Biochemist: The target is a pentatricopeptide repeat-containing protein: MTVALNHLVPQKDALNLEPAEMWSLMGGLEGVQRMRENGRILVALASYVERWNFDEGIIIAERMRRDGLQLRRAVTQIMVATFFGRQQMRIPFYLHEVASSYYLMRQRLLVLYETNHSGLYSRLAEAL

The starting design is a 63-residue minibinder: MTPEERLARAKREPDRDKARAIRRLIAEAKRNGEPPTPEELRFIIEYLYTSPRGFDELMERRS

Predicted structure:
């Protein structure tokens, strides 16, 4: 009862959830590994669309790559902590990093798509 | 292979193989020098937003 409310650590971005509930909603280890795989898709798509974008798309794609590295690093830290069993108190921090990075990557994809929507759709429509 | 046939092939893949199939689709389009189609983008975005399933609930509870 009082544990969740007593956890006043500044994790506002980490959601107002118990770490165990956050872990469960993310699907546990398999879920964070899936988010890593989805991150690979996001980086691949951004890198591919970069070839068809003007200068603005290059900047967004570079930020996507940086977020993808941060996501990959955070998942690796979770796996290391889980496998070696030595940093379970750090797992909630890395879960927050995974969630924030993945959220930002999804947002960047939407911006990339919308920013280049008319240009991208025009090229796609002409190609078809 | 047309973009529609390429997309249909990716949609047929079982869920465990879909991430790889999507990366293959992207690689094939890139190799052919073709921009992604709106339908391909929609499929990929929907896949990313539905997997893992609990992520959207997590983000909604963030506020």

Where do they meet?

Structural biologist: On a mostly helical surface. Binder helices 2 and 3 cover target I41, L42, L45 and Y48, while helix 4 lies against target M22, L25, M35, Y102 and Y103. The structures and all effects on binding come from computation, with nothing measured. Each mutant is compared with the template, the best design so far.

Biochemist: Binder Y49, in helix 3, rests against target R106. What does Y49M do?

Structural biologist: The mutant is expected to be a stronger binder and becomes the template. M49 keeps that contact, adds a backbone hydrogen bond to R106 and reaches target L110. A flexible, nonpolar chain may fit here better than a ring.

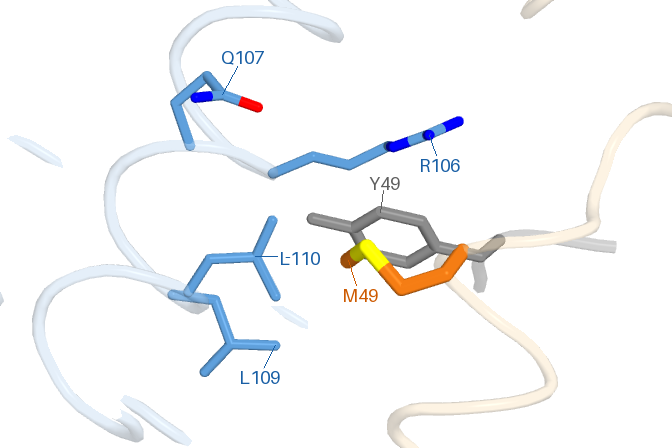
Y49M beside target R106 and L110, with the old side chain gray, the new one orange and target residues blue. The close-ups each come from a single predicted structure, whose polar contacts are dashed; the text goes by what most predictions agree on, which may be fewer bonds.

Biochemist: What about I45L, Y47R and D56M? I45 touches target L109 and Y113, Y47 hydrogen-bonds to target N38, and D56 forms a salt bridge with target R106.

Structural biologist: Together they are predicted to be very damaging. The binder shifts, its L45 meets target L124, and R47 lies near target R34. Charge repulsion there and the lost salt bridge could both contribute.

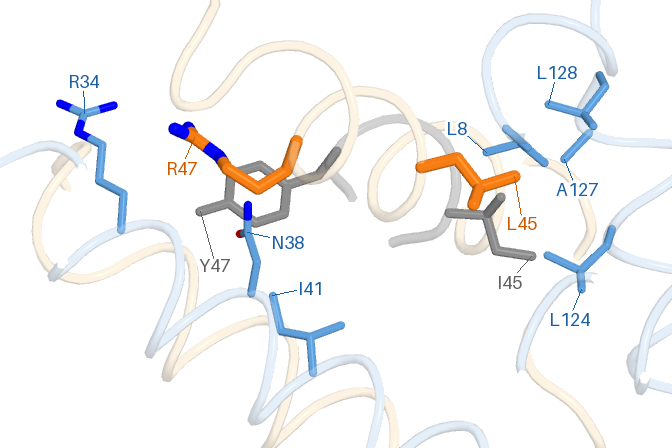
Y47R and I45L with target R34, N38 and L124.

Biochemist: R16 in helix 2 has a backbone hydrogen bond to target R34, and I44 in helix 3 grazes target I41 and L45. How do R16V and I44F fare?

Structural biologist: A much weaker binder is expected. V16 has no stable partner, although F44 presses against target L45. The lost bond or the ring's bulk may be responsible.

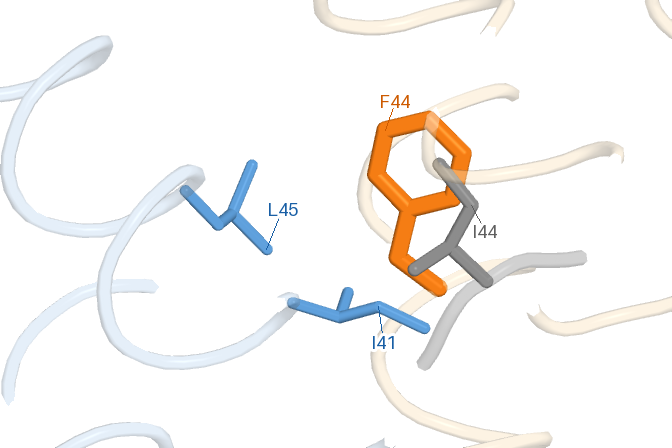
I44F beside target I41 and L45.

Biochemist: Take I22N, I45N and M49A. I22 contacts target I41, I45 meets target L109 and Y113, and M49 meets target R106 and L110.

Structural biologist: That set is predicted to be severely damaging, and no reliable arrangement of the complex emerges. Making two nonpolar side chains polar and truncating a third probably removes too much hydrophobic surface.

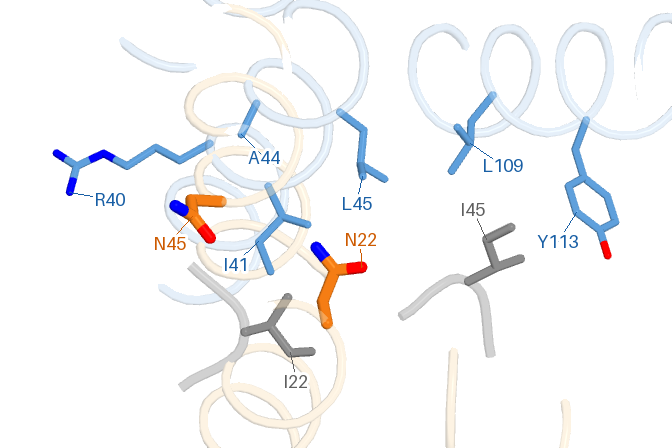
I45N and I22N laid onto the template's pose, near target I41, L109 and Y113.

Biochemist: And R23D with M49L? R23 in helix 2 pairs with target E37 but sits near the like-charged R40, while M49 lies on target R106 and L110.

Structural biologist: This mutant is expected to be a weaker binder. D23 forms a salt bridge with target R40, and L49 contacts target L109 and L110. These reasonable-looking contacts don't explain the decline.

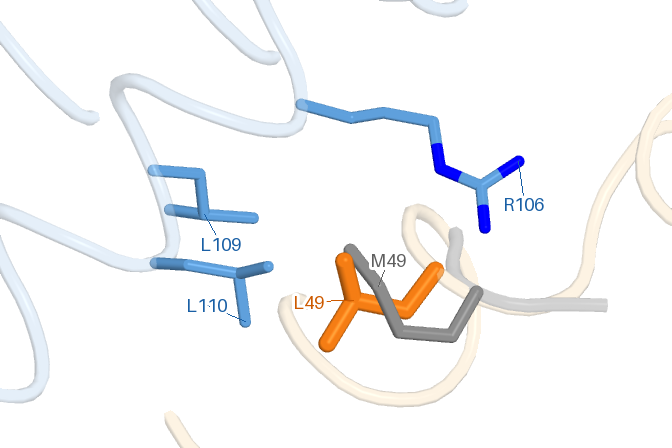
M49L with target R106, L109 and L110.

Biochemist: Suppose M49L comes with R61A. R61, in helix 4, touches target L17 and forms a salt bridge with E21.

Structural biologist: The pair is predicted to be highly damaging. A61 still touches L17, but L49 only skims target R106 and L128. Looser packing and the missing charge pair may both matter.

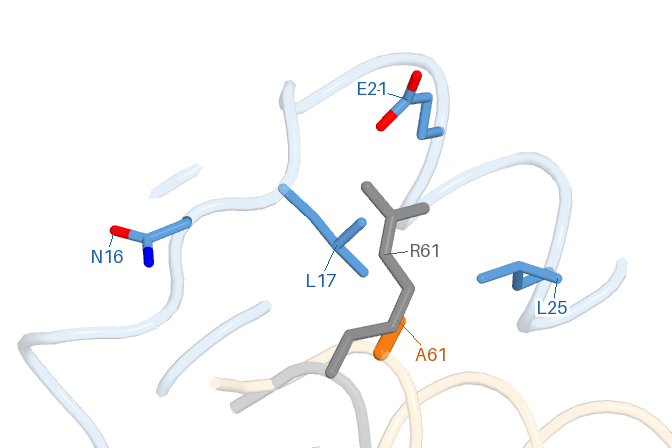
R61A near target L17 and E21.

Biochemist: What of L48K, L58Y and R62Q? L48 sits among target N38, I41 and L42, and L58 among target M22, L25 and M26. R62 brushes target H96, A99 and S100.

Structural biologist: The expectation is a far weaker binder, which cannot be placed with confidence. Both leucines occupy largely nonpolar sites that may reject a charge or a larger, more polar ring.

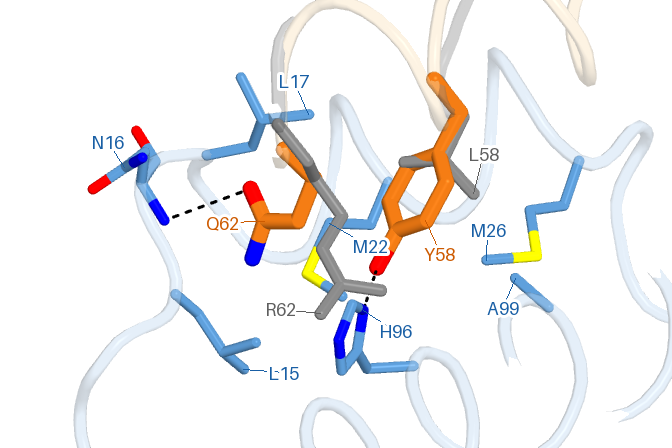
L58Y and R62Q with target M22, M26 and H96.

Biochemist: And L48K alongside L41P? Binder L41, also in helix 3, leans on target L45.

Structural biologist: These edits are predicted to be very damaging, and the binding geometry is uncertain. Proline may distort the helix, while lysine would again bring charge to a greasy patch.

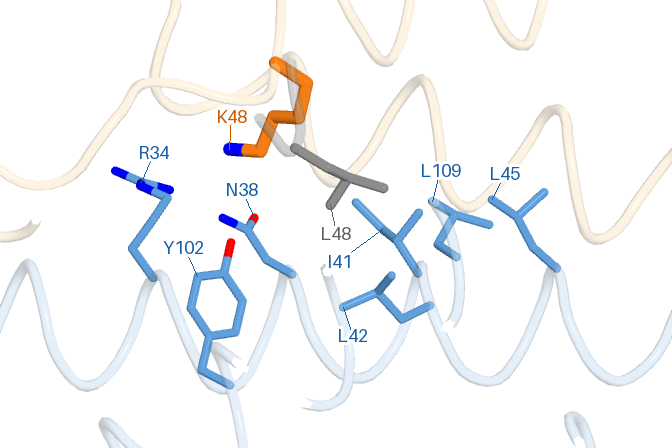
L48K laid onto the template's pose, among target N38, I41 and L42.

Biochemist: I44 makes only light contact with target I41 and L45. What happens with I44K alone?

Structural biologist: It is expected to give a much weaker binder. No dependable pose results, but lysine is probably costly to bury there, or disturbs the binder's own packing. Light contact doesn't make a position free to change.

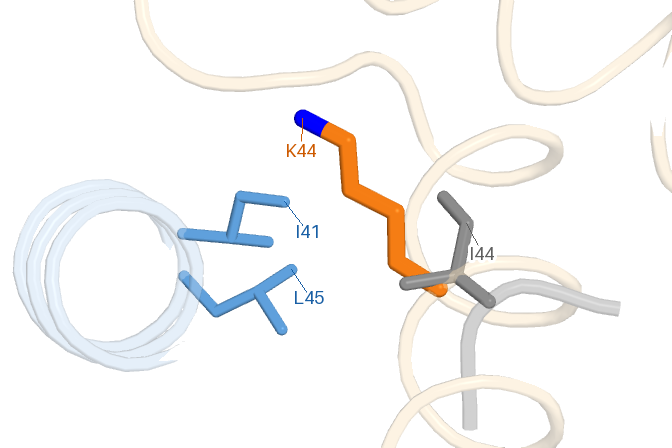
I44K next to target I41 and L45.

Biochemist: How about P36I and R61I? Loop residue P36 rests on target Y48, and R61 contacts target L17 and E21.

Structural biologist: The combination is predicted to be damaging. I36 keeps the Y48 contact and adds a backbone hydrogen bond, and I61 stays on L17. As with alanine, the salt bridge to E21 disappears, a plausible cost.

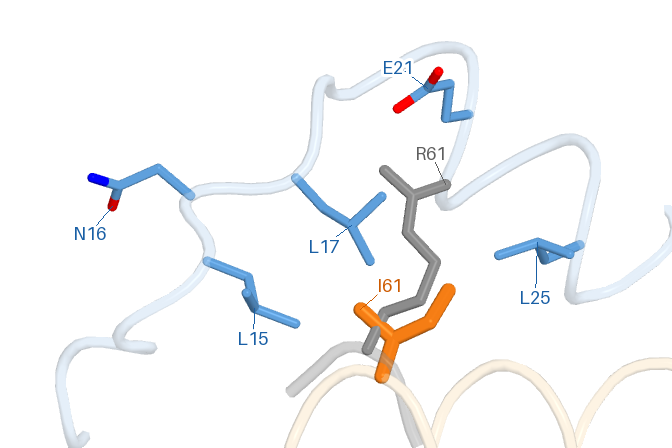
R61I near target L17 and E21.

Biochemist: Consider A19L, R23H and L58F. A19 in helix 2 lightly touches target R34, E37, N38 and I41, R23 pairs with target E37, and L58 meets target M22, L25 and M26.

Structural biologist: A far weaker binder is expected, with no trustworthy placement on the target. Larger side chains at 19 and 58 may crowd the interface, and histidine would probably give up the salt bridge.

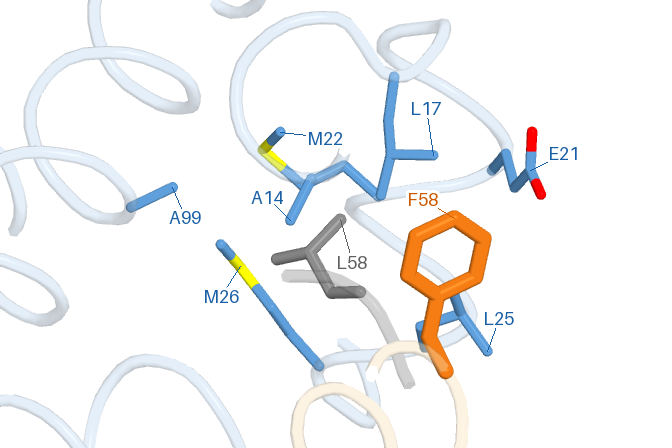
L58F among target M22, L25 and M26.

Biochemist: What if M49L is paired with R62A? M49 lies against target R106 and L110, and R62 just reaches target H96, A99 and S100.

Structural biologist: That is predicted to be strongly damaging. L49 and A62 make only glancing contacts, and binder Y47 loses its hydrogen bond to target N38. Leucine may fit position 49 less well than methionine, though these mutants never isolate it.

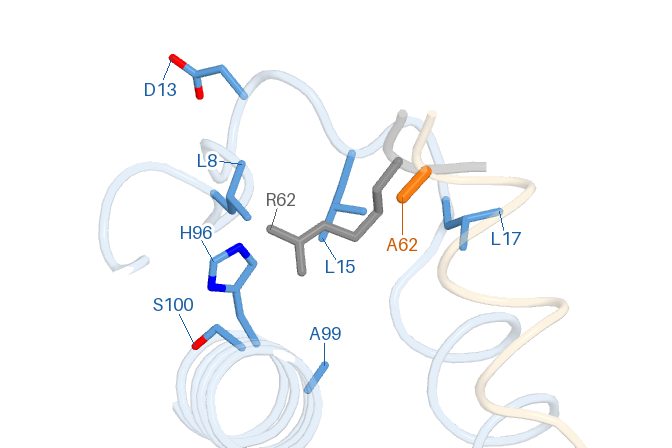
R62A with target H96, A99 and S100.

Biochemist: And Y47S, F55D and D56E? Y47 bonds to target N38. In helix 4, F55 nestles among target M35, A99, Y102, Y103 and R106, and D56 pairs with that arginine.

Structural biologist: The mutant is expected to be a much weaker binder. Its pose is unresolved, but putting a carboxylate in a largely hydrophobic pocket is a likely penalty, as is losing the ring at 47.

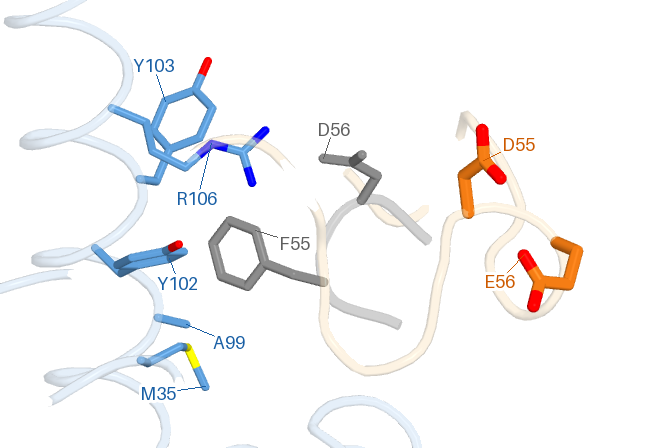
F55D and D56E laid onto the template's pose, by target Y102, Y103 and R106.

Biochemist: In helix 3, P38 has no lasting target contact and L41 touches target L45. What do P38D and L41F do?

Structural biologist: They are predicted to be advantageous, and join Y49M in the template. F41 spans target L45, V49 and Y113, while D38 grazes target Y113 and H117. The ring may fill space that leucine leaves empty, though either edit could contribute.

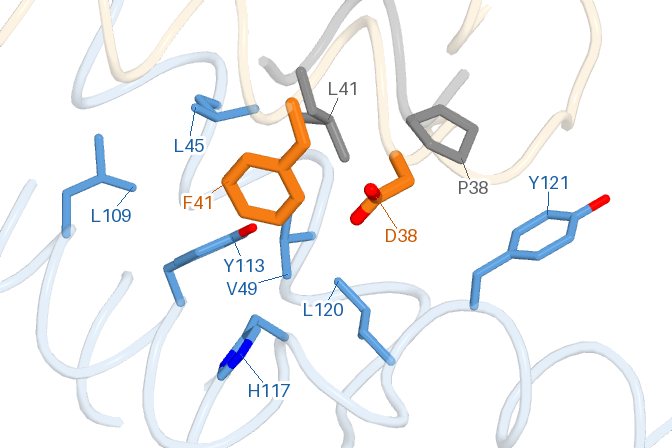
L41F and P38D with target L45, V49, Y113 and H117.

Biochemist: What about F55I alone, in the pocket of target M35, A99, Y102, Y103 and R106?

Structural biologist: This edit is predicted to be very damaging. I55 retains M35 and A99 but loses both tyrosines and R106. Being hydrophobic is apparently not enough, and the pocket seems to need the ring's reach and flat face.

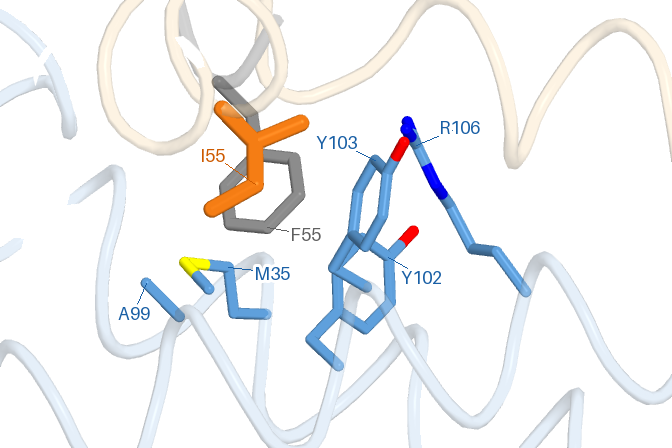
F55I among target M35, A99, Y102, Y103 and R106.

Biochemist: Take E34W, P35W and F41V. Loop residues E34 and P35 make backbone hydrogen bonds to target Y48, P35 also touches target W52, and F41 covers target L45, V49 and Y113.

Structural biologist: A weaker binder is expected. W34 keeps its backbone bond and W35 lies on target R51 and W52, but V41 scarcely reaches Y113. Bulk in the loop apparently fails to replace the packing lost at 41.

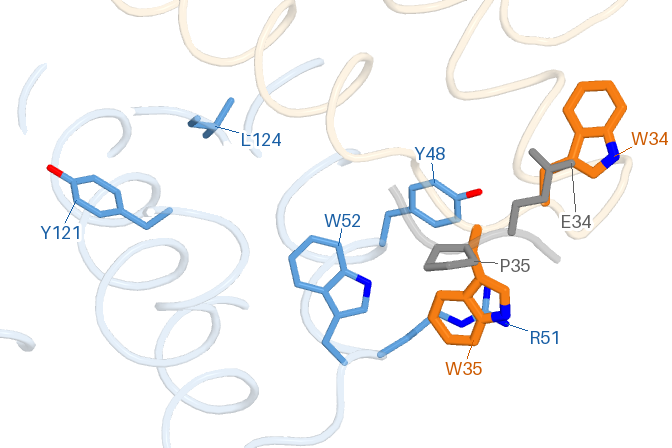
P35W and E34W near target Y48, R51 and W52.

Biochemist: How do A19P, K30E and L48I fare? A19 skims target E37, N38 and I41, K30 in helix 2 rests on target Y48, and L48 contacts target N38, I41 and L42.

Structural biologist: The result is expected to be a stronger binder, so all three enter the template. P19 settles against target R34 and E37, and E30 stays on Y48. I48 trades target I41 for packing against R106 and L109, and binder Y47 gains a hydrogen bond to R34. A closer fit at 19 or 48 is plausible, but the credit can't be divided.

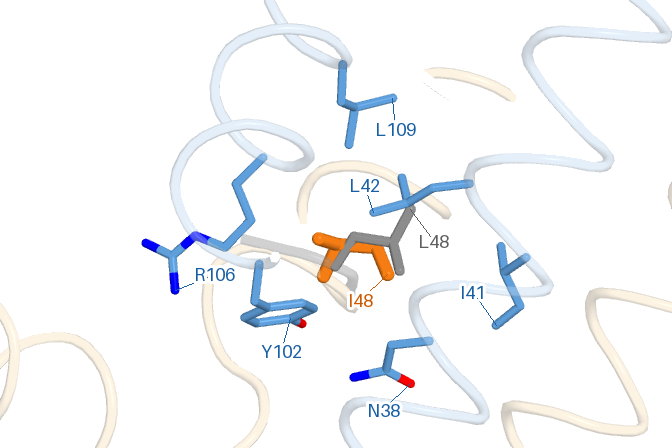
L48I with target N38, L42, R106 and L109.

Biochemist: And D15N, R16S and F55V? D15 in helix 2 has a backbone hydrogen bond to target R34, which R16 brushes, and F55 fills its pocket beside target Y102.

Structural biologist: They are predicted to be severely damaging. N15 and S16 only graze R34, and V55 keeps target Y102 and Y103 but loses M35, A99 and R106. Like isoleucine, valine probably underfills the pocket.

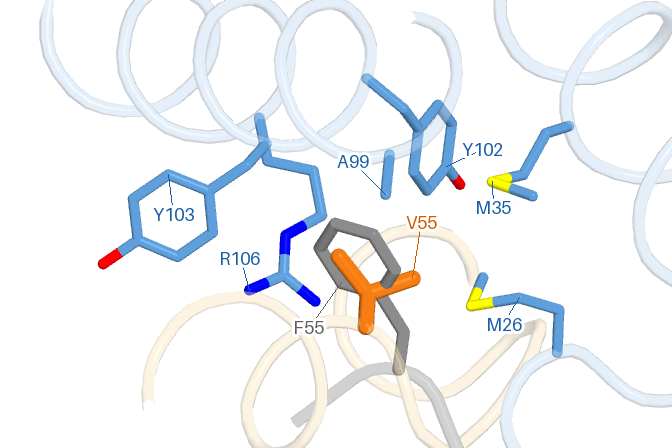
F55V among target M35, A99, Y102 and Y103.

Biochemist: What about restoring starting residues with D38P, F41L and I48L? D38 now hydrogen-bonds to target Y113 and H117, F41 contacts target L45, V49, L112, Y113 and N116, and I48 reaches target R106 and L109.

Structural biologist: That mutant is expected to be a weaker binder. P38 has no steady partner, L41 keeps only target L45, and L48 returns to target N38, I41 and L42. This suggests that the broader contacts of helix 3 help as a group.

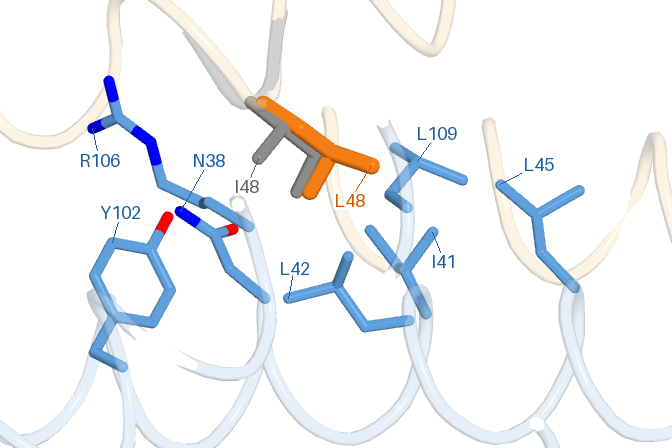
I48L with target N38, I41, L42 and L109.

Biochemist: Which design is best overall?

Structural biologist: The template carrying A19P, K30E, P38D, L41F, L48I and Y49M, which is expected to be a much stronger binder than the start: MTPEERLARAKREPDRDKPRAIRRLIAEAERNGEPPTDEEFRFIIEYIMTSPRGFDELMERRS

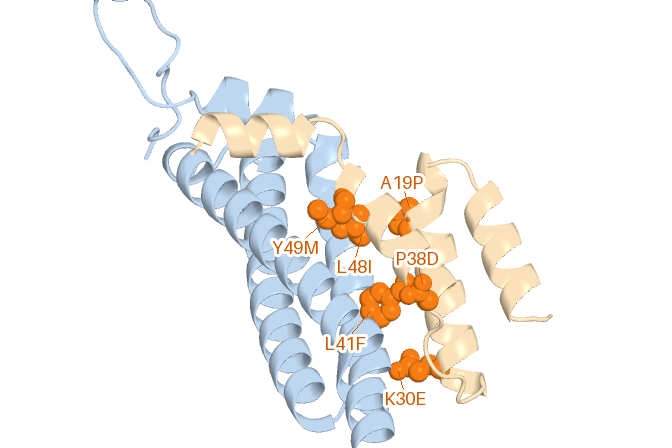
The whole final complex, with the target pale blue, the binder pale orange and side chains that differ from the start as orange spheres.

Biochemist: So what does this target want from a binder?

Structural biologist: The predictions favor a hydrophobic face with closely matched shapes. Single edits support phenylalanine over isoleucine at binder position 55, methionine over tyrosine at 49, and isoleucine over lysine at 44. Combined edits suggest, less directly, an aromatic ring at 41 against target L45, V49 and Y113, and aliphatic side chains at 22, 45, 48 and 58.

Around that face, they favor designs that keep polar partners: binder D38 with target Y113 and H117, Y47 with target N38, D56 with target R106, and R61 with target E21. They argue against placing charge in the nonpolar patches, shrinking the rings at 41 and 55, and setting a positive side chain at 47 beside target R34.